Researcher: The target is a RidA family protein from Actinomycetes, possibly a single domain of it. The site is made mostly of loops, and the starting design is a 67-residue helical minibinder.

Target sequence: MTLPFSTYRRAGNLVFLSGDVGFDKNGELVAGGLAAETTQTLANIDTKLQDLGLGLADVVSLTCYVTDITDKATMDGAYLEAFQGLPLPTRTTIEVSALPAGLSLEITAVAFDTGR

Starting binder: SNVDNASPEEVETIAENWAKAVKKSTRPSDQKIYRQLLALIKEIRSGKTSLKEAREKLLGLMAYFIG

Computed backbone of the complex, before any changes:
């Protein structure tokens, strides 16, 4: 099956990542709701970036898609823990009507590669 | 992804875990993904598919599910 999109694309020093969600390395959706999904989604983004020689510190912009905006504080708690000690990217959080398979969150990221 | 280097047992396990997650959805598009995951698991268990083919099918289903 041919993918209709790239997992990442470079445009100059910018790196645009496809969205990520709270599935772990074994293909399981993490238990524990939005907090757990936030932690796992950011870990997955960090892993993708590490394959490129980058990390969460290099993320300059995030868009967060949630199914329940009233739970944003729960996301914020796990989010700030993941970014502890790192520069914070720009961020927009938007409620969507649904994500597949009971997902509460999806995140897209843009990173900046200084030519490491 | 982890699937590119997965053993036959790992591919089956990943497909089973995704099928469990997708089974809970009532959306028609997720129902199709669920059925295709079940078919892939059956093919792996029966020896009908090569490891390379199984990895490719799983990667495709994962990609459609995520993006």
């Amino acid at each position: 099956m041919t993918l209709p999109f790239s997992t990442y694309r470079r445009a100059g020093n910018l790196v645009f990542l496809s969205g990520d969600v709270g599935f772990d390395k074994n293909g399981e959706l993490v238990a524990g709701g939005l907090a757990a999904e936030t932690t796992q989604t950011l870990a997955n983004i960090d892993t993708k970036l590490q394959d490129l020689g980058l990390g969460l510190a290099d993320v300059v912009s995030l868009t967060c898609y949630v199914t329940d905006i009233t739970d944003k504080a729960t996301m914020d708690g796990a989010y700030l823990e993941a970014f502890q000690g790192l520069p914070l990217p720009t961020r927009t959080t938007i409620e969507v009507s649904a994500l597949p398979a009971g997902l509460s969150l999806e995140i897209t990221a843009v990173a900046f590669d200084t030519g490491r | 992804s982890n699937v590119d280097n997965a053993s036959p047992e790992e591919v089956e396990t990943i497909a089973e875990n995704w099928a469990k997650a997708v089974k809970k959805s009532t959306r028609p598009s997720d129902q199709k993904i669920y059925r295709q995951l079940l078919a892939l698991i059956k093919e792996i268990r029966s020896g009908k598919t090569s490891l390379k083919e199984a990895r490719e099918k799983l990667l495709g289903l994962m990609a459609y599910f995520i993006g």

What chemistry does the site offer?

Modeller: It includes the target's N-terminal segment, with hydrophobic L3 and F5, a stretch from S18 to L29, a loop from A98 to L103, and E106 on a strand. The starting binder has no reliable placement against it. None of these binders has been made or assayed, so all structures and outcomes are predictions.

Researcher: The first step puts D30H and Y64A into the binder. What happens?

Modeller: The pair is inferior by the score. Helix 2 trades an acid for histidine, and helix 3 loses an aromatic ring. Neither version docks convincingly, so contacts cannot explain the difference. The starting design remains the parent sequence, the best so far, on which the next mutations are made.

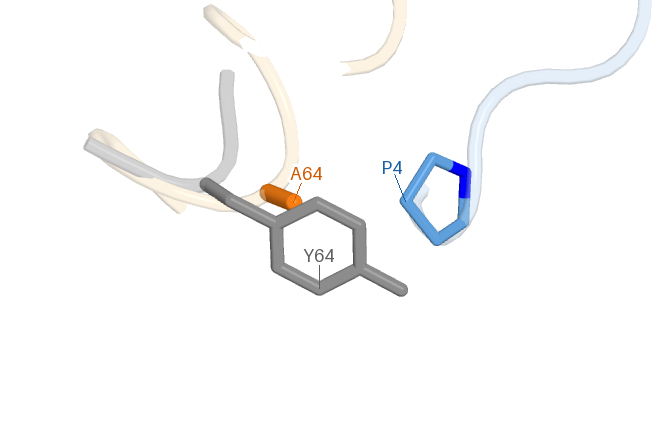
Y64A near target P4, with the old binder laid onto the new pose, the old side chain gray, the new one orange and the target blue. Only one of the repeated predictions is pictured each time, with dashes for its possible hydrogen bonds; a bond that most other predictions lack is treated as absent in the text.

Researcher: What about A63V with F65K, both in helix 3?

Modeller: They come out behind in the prediction. One adds a branched side chain and the other swaps a ring for a positive charge, but the binder's placement is still too uncertain to interpret. Both are dropped.

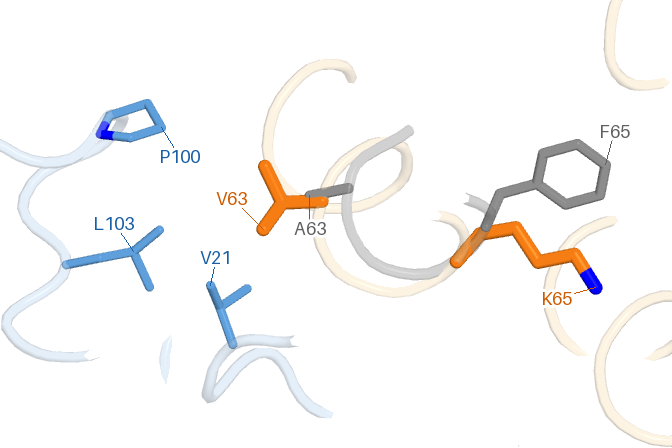
A63V and F65K with target V21, P100 and L103, the old binder overlaid on the new pose.

Researcher: And V22L, in helix 1?

Modeller: It is far superior by the score and gives the new parent sequence. The binder now has a well-defined pose, with its L22 resting against target A101. Leucine reaches farther than valine, which may let it close a hydrophobic gap beside that loop.

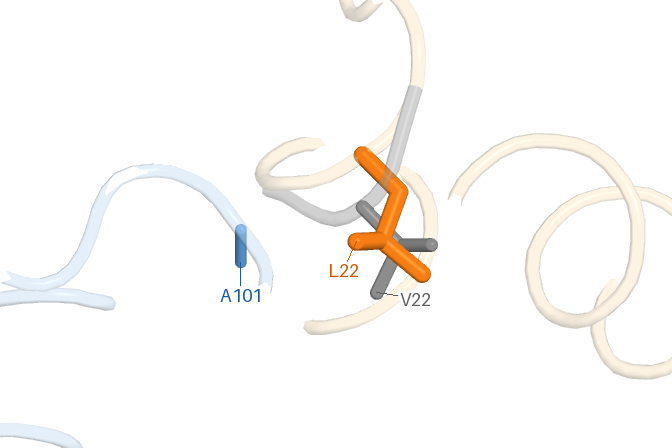
V22L beside target A101.

Researcher: How does that parent sequence take A63V with Y64I?

Modeller: The combination is predicted to be severely damaging. In the parent sequence, binder A63 sits against target P4 and F5, and binder Y64 against target P100. The variant has no dependable pose. Both new residues branch close to the backbone and could crowd the interface or weaken the helix, though neither can be blamed individually.

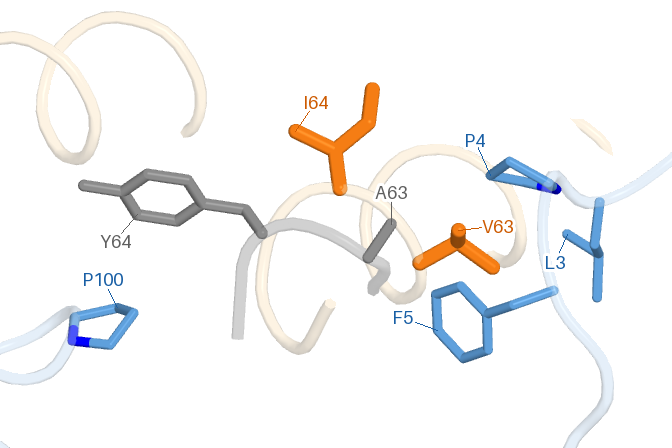
A63V and Y64I with target L3, P4, F5 and P100.

Researcher: What does G60N do in helix 3?

Modeller: It comes out behind in the prediction. Binder G60 only grazes target T2, whereas the asparagine lies against target L3 and the pose shifts. Binder A63 and Y64 gain contacts at the target's N-terminus, but binder L22, M62 and A63 lose target A101, L3 and P4, respectively. The added bulk seems to push the binder out of a better arrangement.

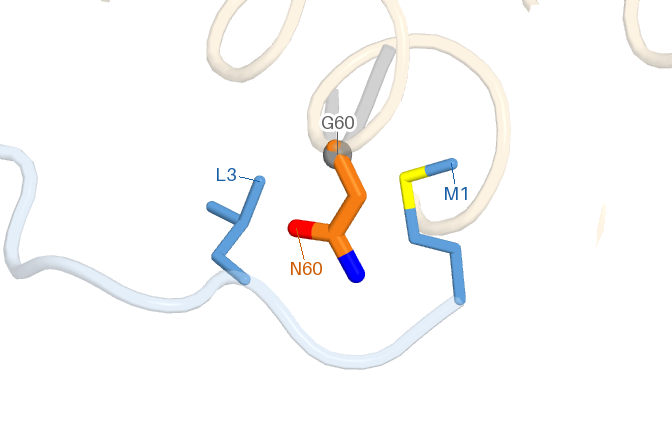
G60N with target M1 and L3, the old binder superimposed on the new pose.

Researcher: Suppose I14D in helix 1 is paired with G67M at the binder's C-terminus.

Modeller: That is far inferior by the score. Binder I14 normally contacts target N26 and G27, while the backbone of binder G67 hydrogen-bonds to target E106. With both mutations, the docking becomes uncertain. A charge may suit the first spot poorly, or the tail may need glycine's small size and flexibility.

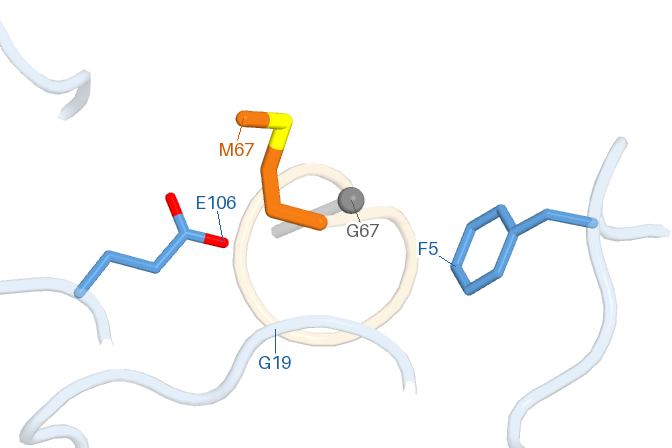
G67M with target F5, G19 and E106.

Researcher: How do N17S in helix 1 and D30M in helix 2 fare?

Modeller: They fall far behind in the prediction. Binder N17 hydrogen-bonds to the backbone of target N26 and lies against G27 and E28, while binder D30 bonds to the backbone of target A101. The variant cannot be placed reliably. Serine may be too short for the first bond, and methionine cannot stand in for a carboxylate, but this step does not separate the effects.

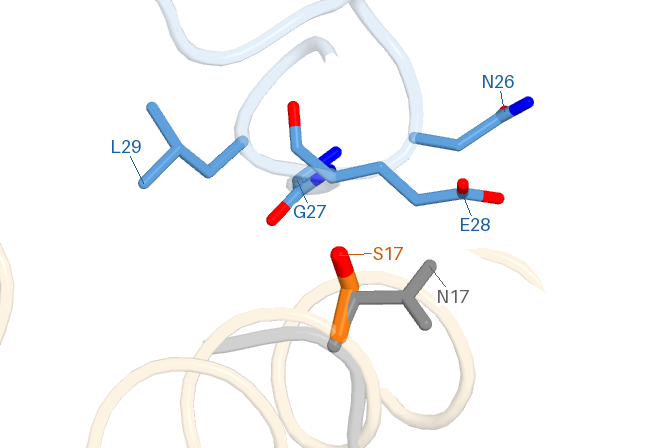
N17S with target N26, G27, E28 and L29, the variant laid onto the earlier design's pose.

Researcher: What about L61F alone, in helix 3?

Modeller: It is predicted to be tolerated, with essentially no change. Neither leucine nor phenylalanine makes a lasting target contact here, which fits that result. The parent sequence keeps L61.

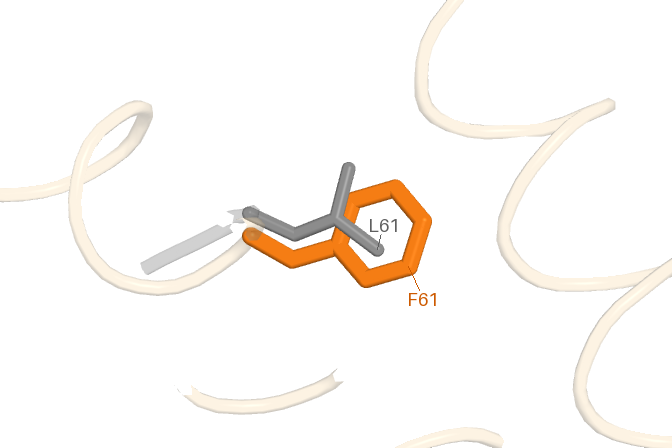
L61F, with no target residue near enough to be drawn.

Researcher: And I66A, in the binder's C-terminal loop?

Modeller: This mutation is predicted to be highly damaging. Binder I66 nestles against target F5 and V21, and with alanine there is no trustworthy pose. A lone methyl group probably cannot cover that hydrophobic patch, which suggests that this position anchors the tail.

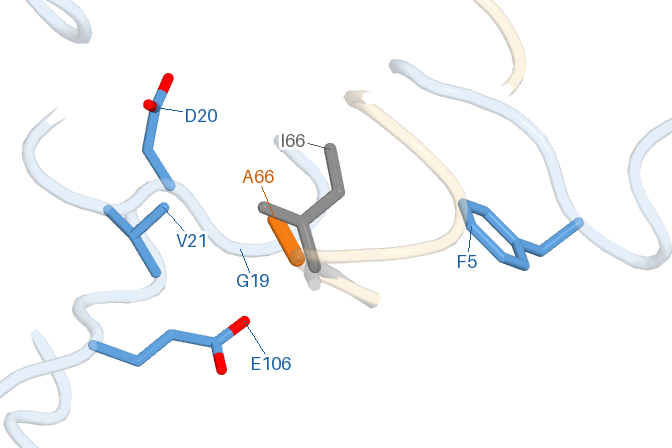
I66A with target F5, G19, D20, V21 and E106.

Researcher: What happens with D30S by itself?

Modeller: By the score, it is much inferior. Binder D30's hydrogen bond to the backbone of target A101 disappears, and serine finds no stable contact. Binder R27 also loses its bond to the backbone of target L99, although binder L59 gains contact with target L3. Aspartate can accept a hydrogen bond from a backbone amide, and its greater reach plausibly holds this part of the binder against the target loop.

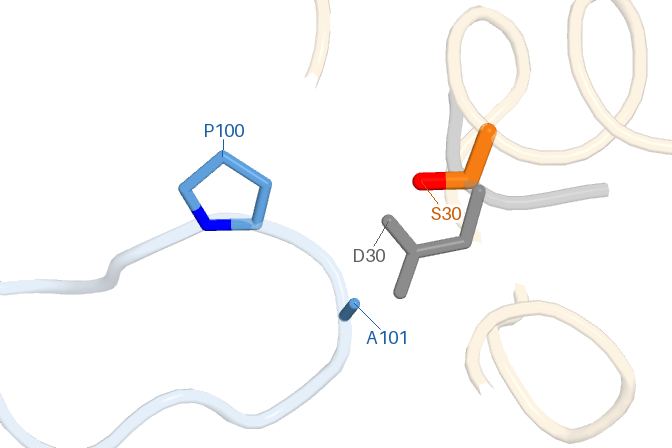
D30S beside target P100 and A101.

Researcher: The next step combines W18H and A21E in helix 1. How does it compare?

Modeller: It ends up behind the parent sequence in the prediction. Histidine keeps tryptophan's contacts with target F23 and G27, and glutamate keeps alanine's with target F23 while adding L29. Binder F65 moves from target A101 to P100, and binder M62 loses target L3. A smaller ring or a new charge may match this hydrophobic surface less well, even with the local contacts retained.

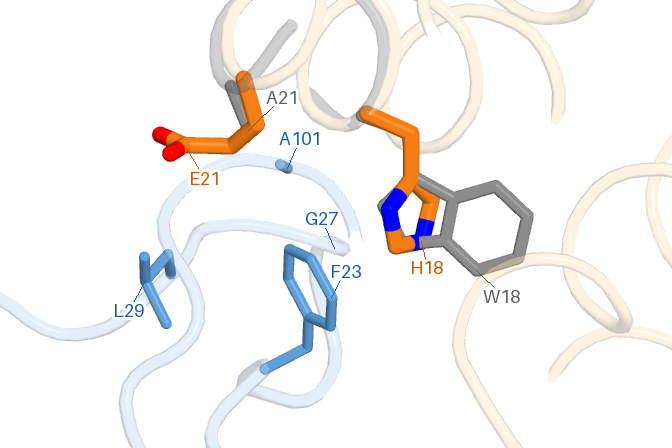
A21E and W18H with target F23, G27, L29 and A101.

Researcher: What of A54L with L59A, in helix 3?

Modeller: Together they are predicted to be damaging. Binder position 54 has no persistent target contact either way, and L59A removes a faint touch on target M1 and L3. Binder D30, L61 and A63 gain target P100, M1 and L3, respectively, while binder M62, A63 and Y64 lose target L3, P4 and P100. This reshuffling reveals no clear cause.

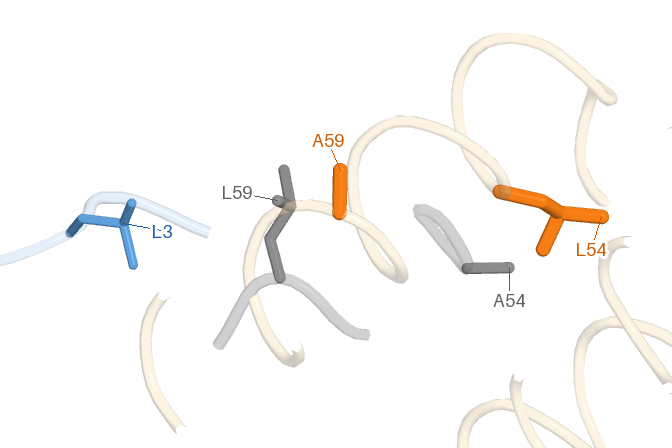
L59A and A54L with target L3.

Researcher: Consider R27M, in the loop after helix 1, with A63G in helix 3.

Modeller: The pair comes out ahead in the prediction, and both join V22L in the parent sequence. Binder R27's hydrogen bond to the backbone of target L99 gives way to a methionine that brushes A98, L99 and P100. Binder A63's packing against target P4 and F5 becomes a glancing contact with L3 and F5. Binder I66 loses target V21, but binder G67 gains a backbone-to-backbone hydrogen bond with target G19. The tail may settle more favorably, though neither mutation can be credited alone.

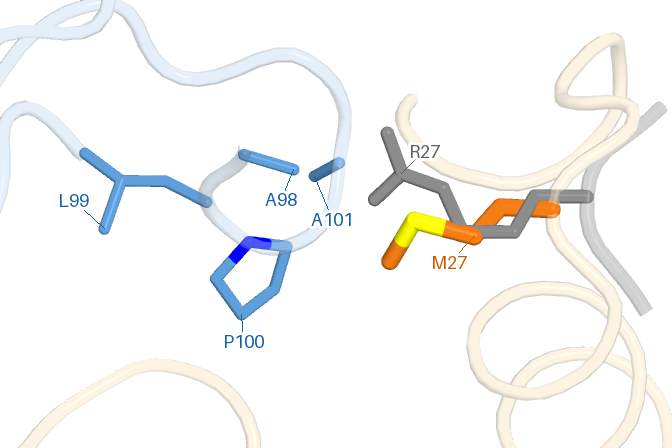
R27M with target A98, L99, P100 and A101.

Researcher: What follows from L40F in helix 2 together with L61F?

Modeller: This step is predicted to be advantageous, so both enter the parent sequence. Binder position 40 makes no regular target contact before or after, while binder F61 now meets target M1, which leucine did not. Binder D30 gains packing against target P100, and binder G67 loses its bond to target G19. An aromatic ring pairs well with methionine, but L61F alone is neutral in the earlier parent sequence, so the gain could depend on L40F or on the intervening mutations.

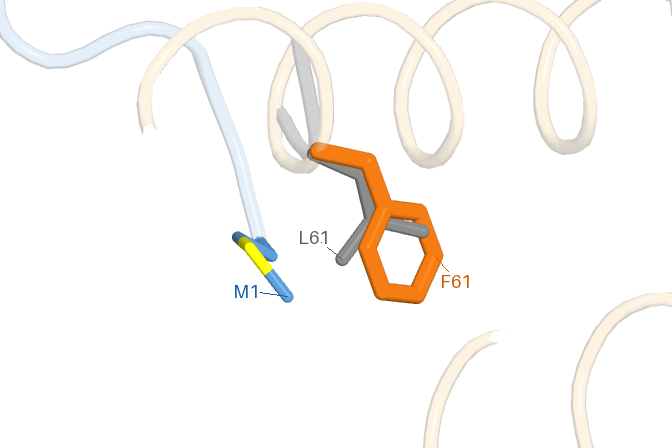
L61F beside target M1.

Researcher: How about W18E in helix 1 and M62S in helix 3?

Modeller: The variant is inferior by the score, by a wide margin. Binder W18 covers target F23 and G27, and binder M62 lies against target L3. Their polar replacements leave no credible pose, probably because hydrophobic packing is lost at one or both patches.

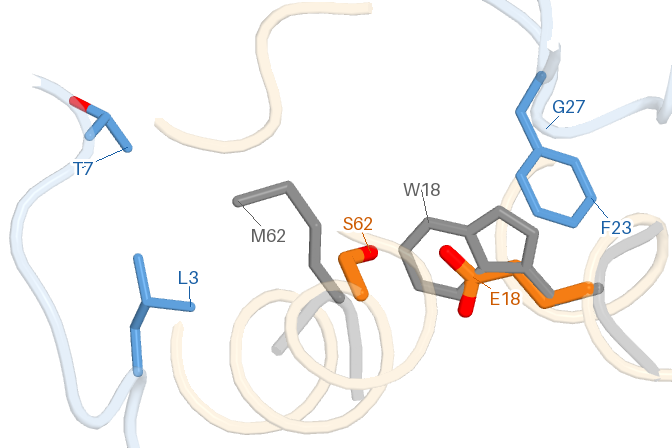
W18E and M62S with target L3, T7, F23 and G27, the variant overlaid on the earlier design's pose.

Researcher: And N17D with A21G, in helix 1?

Modeller: They are predicted to be strongly damaging. In the parent sequence, binder N17 bonds to the backbone of target N26 and binder A21 touches target F23, but the variant's placement is unresolved. Aspartate lacks asparagine's hydrogen-bond donor and may be repelled by target E28. Glycine removes a methyl group and tends to loosen helices. Either could contribute.

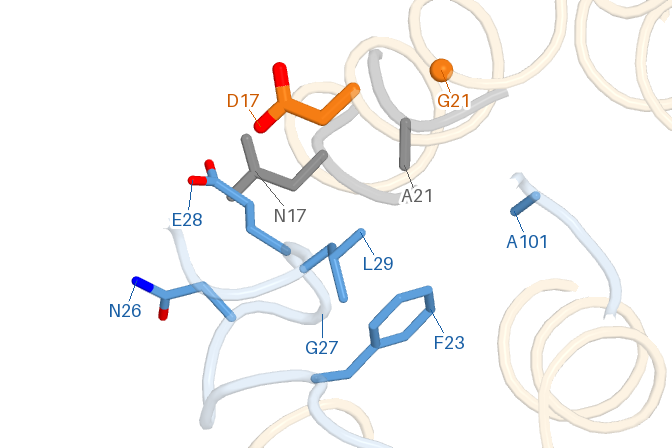
N17D and A21G with target F23, N26, G27, E28, L29 and A101.

Researcher: What do A21L and I66V do together?

Modeller: They come out about level in the prediction, so the parent sequence stays. Binder L21 keeps target F23 and adds L29 and A101, while valine, like isoleucine in this parent sequence, contacts target F5, D20 and V21. Target G27 gains packing from binder I14 and a hydrogen bond from binder W18 but loses binder N17, and binder D30 loses target P100. Valine appears large enough for the patch, although the two mutations could be offsetting each other.

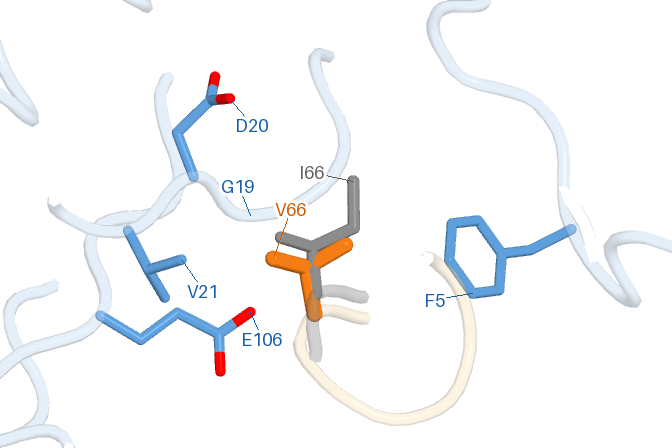
I66V with target F5, G19, D20, V21 and E106.

Researcher: Which design is best overall?

Modeller: The one carrying V22L, R27M, L40F, L61F and A63G. It is far superior to the start by the score, and its interface is predicted with confidence.

Final binder: SNVDNASPEEVETIAENWAKALKKSTMPSDQKIYRQLLAFIKEIRSGKTSLKEAREKLLGFMGYFIG

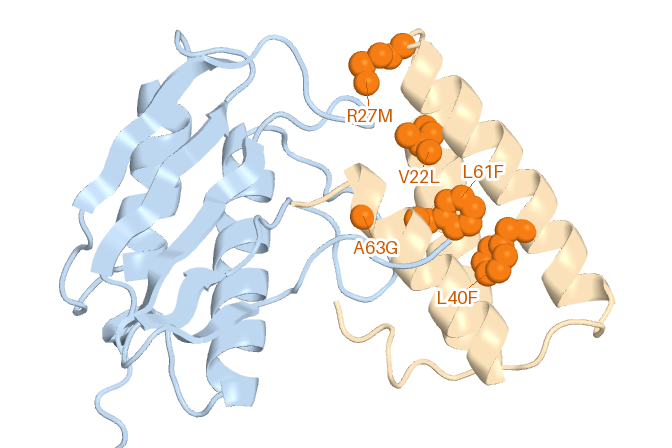
The whole final complex, with the target pale blue, the binder pale orange and the side chains that differ from the start as orange spheres.

Researcher: So what does this target want from a binder?

Modeller: The predictions favor hydrophobic packing across its loops, supported by hydrogen bonds to their backbone. Single mutations give the clearest evidence, favoring leucine at binder position 22 against target A101, aspartate at 30 for that same residue's backbone, and a branched hydrophobic side chain at 66 against target F5 and V21.

Paired mutations suggest, less firmly, keeping binder I14 and the hydrogen-bonding N17 by target N26, tryptophan at 18 and alanine or leucine at 21 by target F23, binder M62 by target L3, and binder Y64 by target P100. In the final model, binder F61 also meets target M1, binder F65 spans target F23 and A101, and the backbone of binder G67 bonds to target E106.

The predictions also favor keeping binder positions 60, 63 and 67 small. They weigh against cutting 30 back to serine or 66 to alanine, and against placing polar or charged side chains on the target's hydrophobic patches.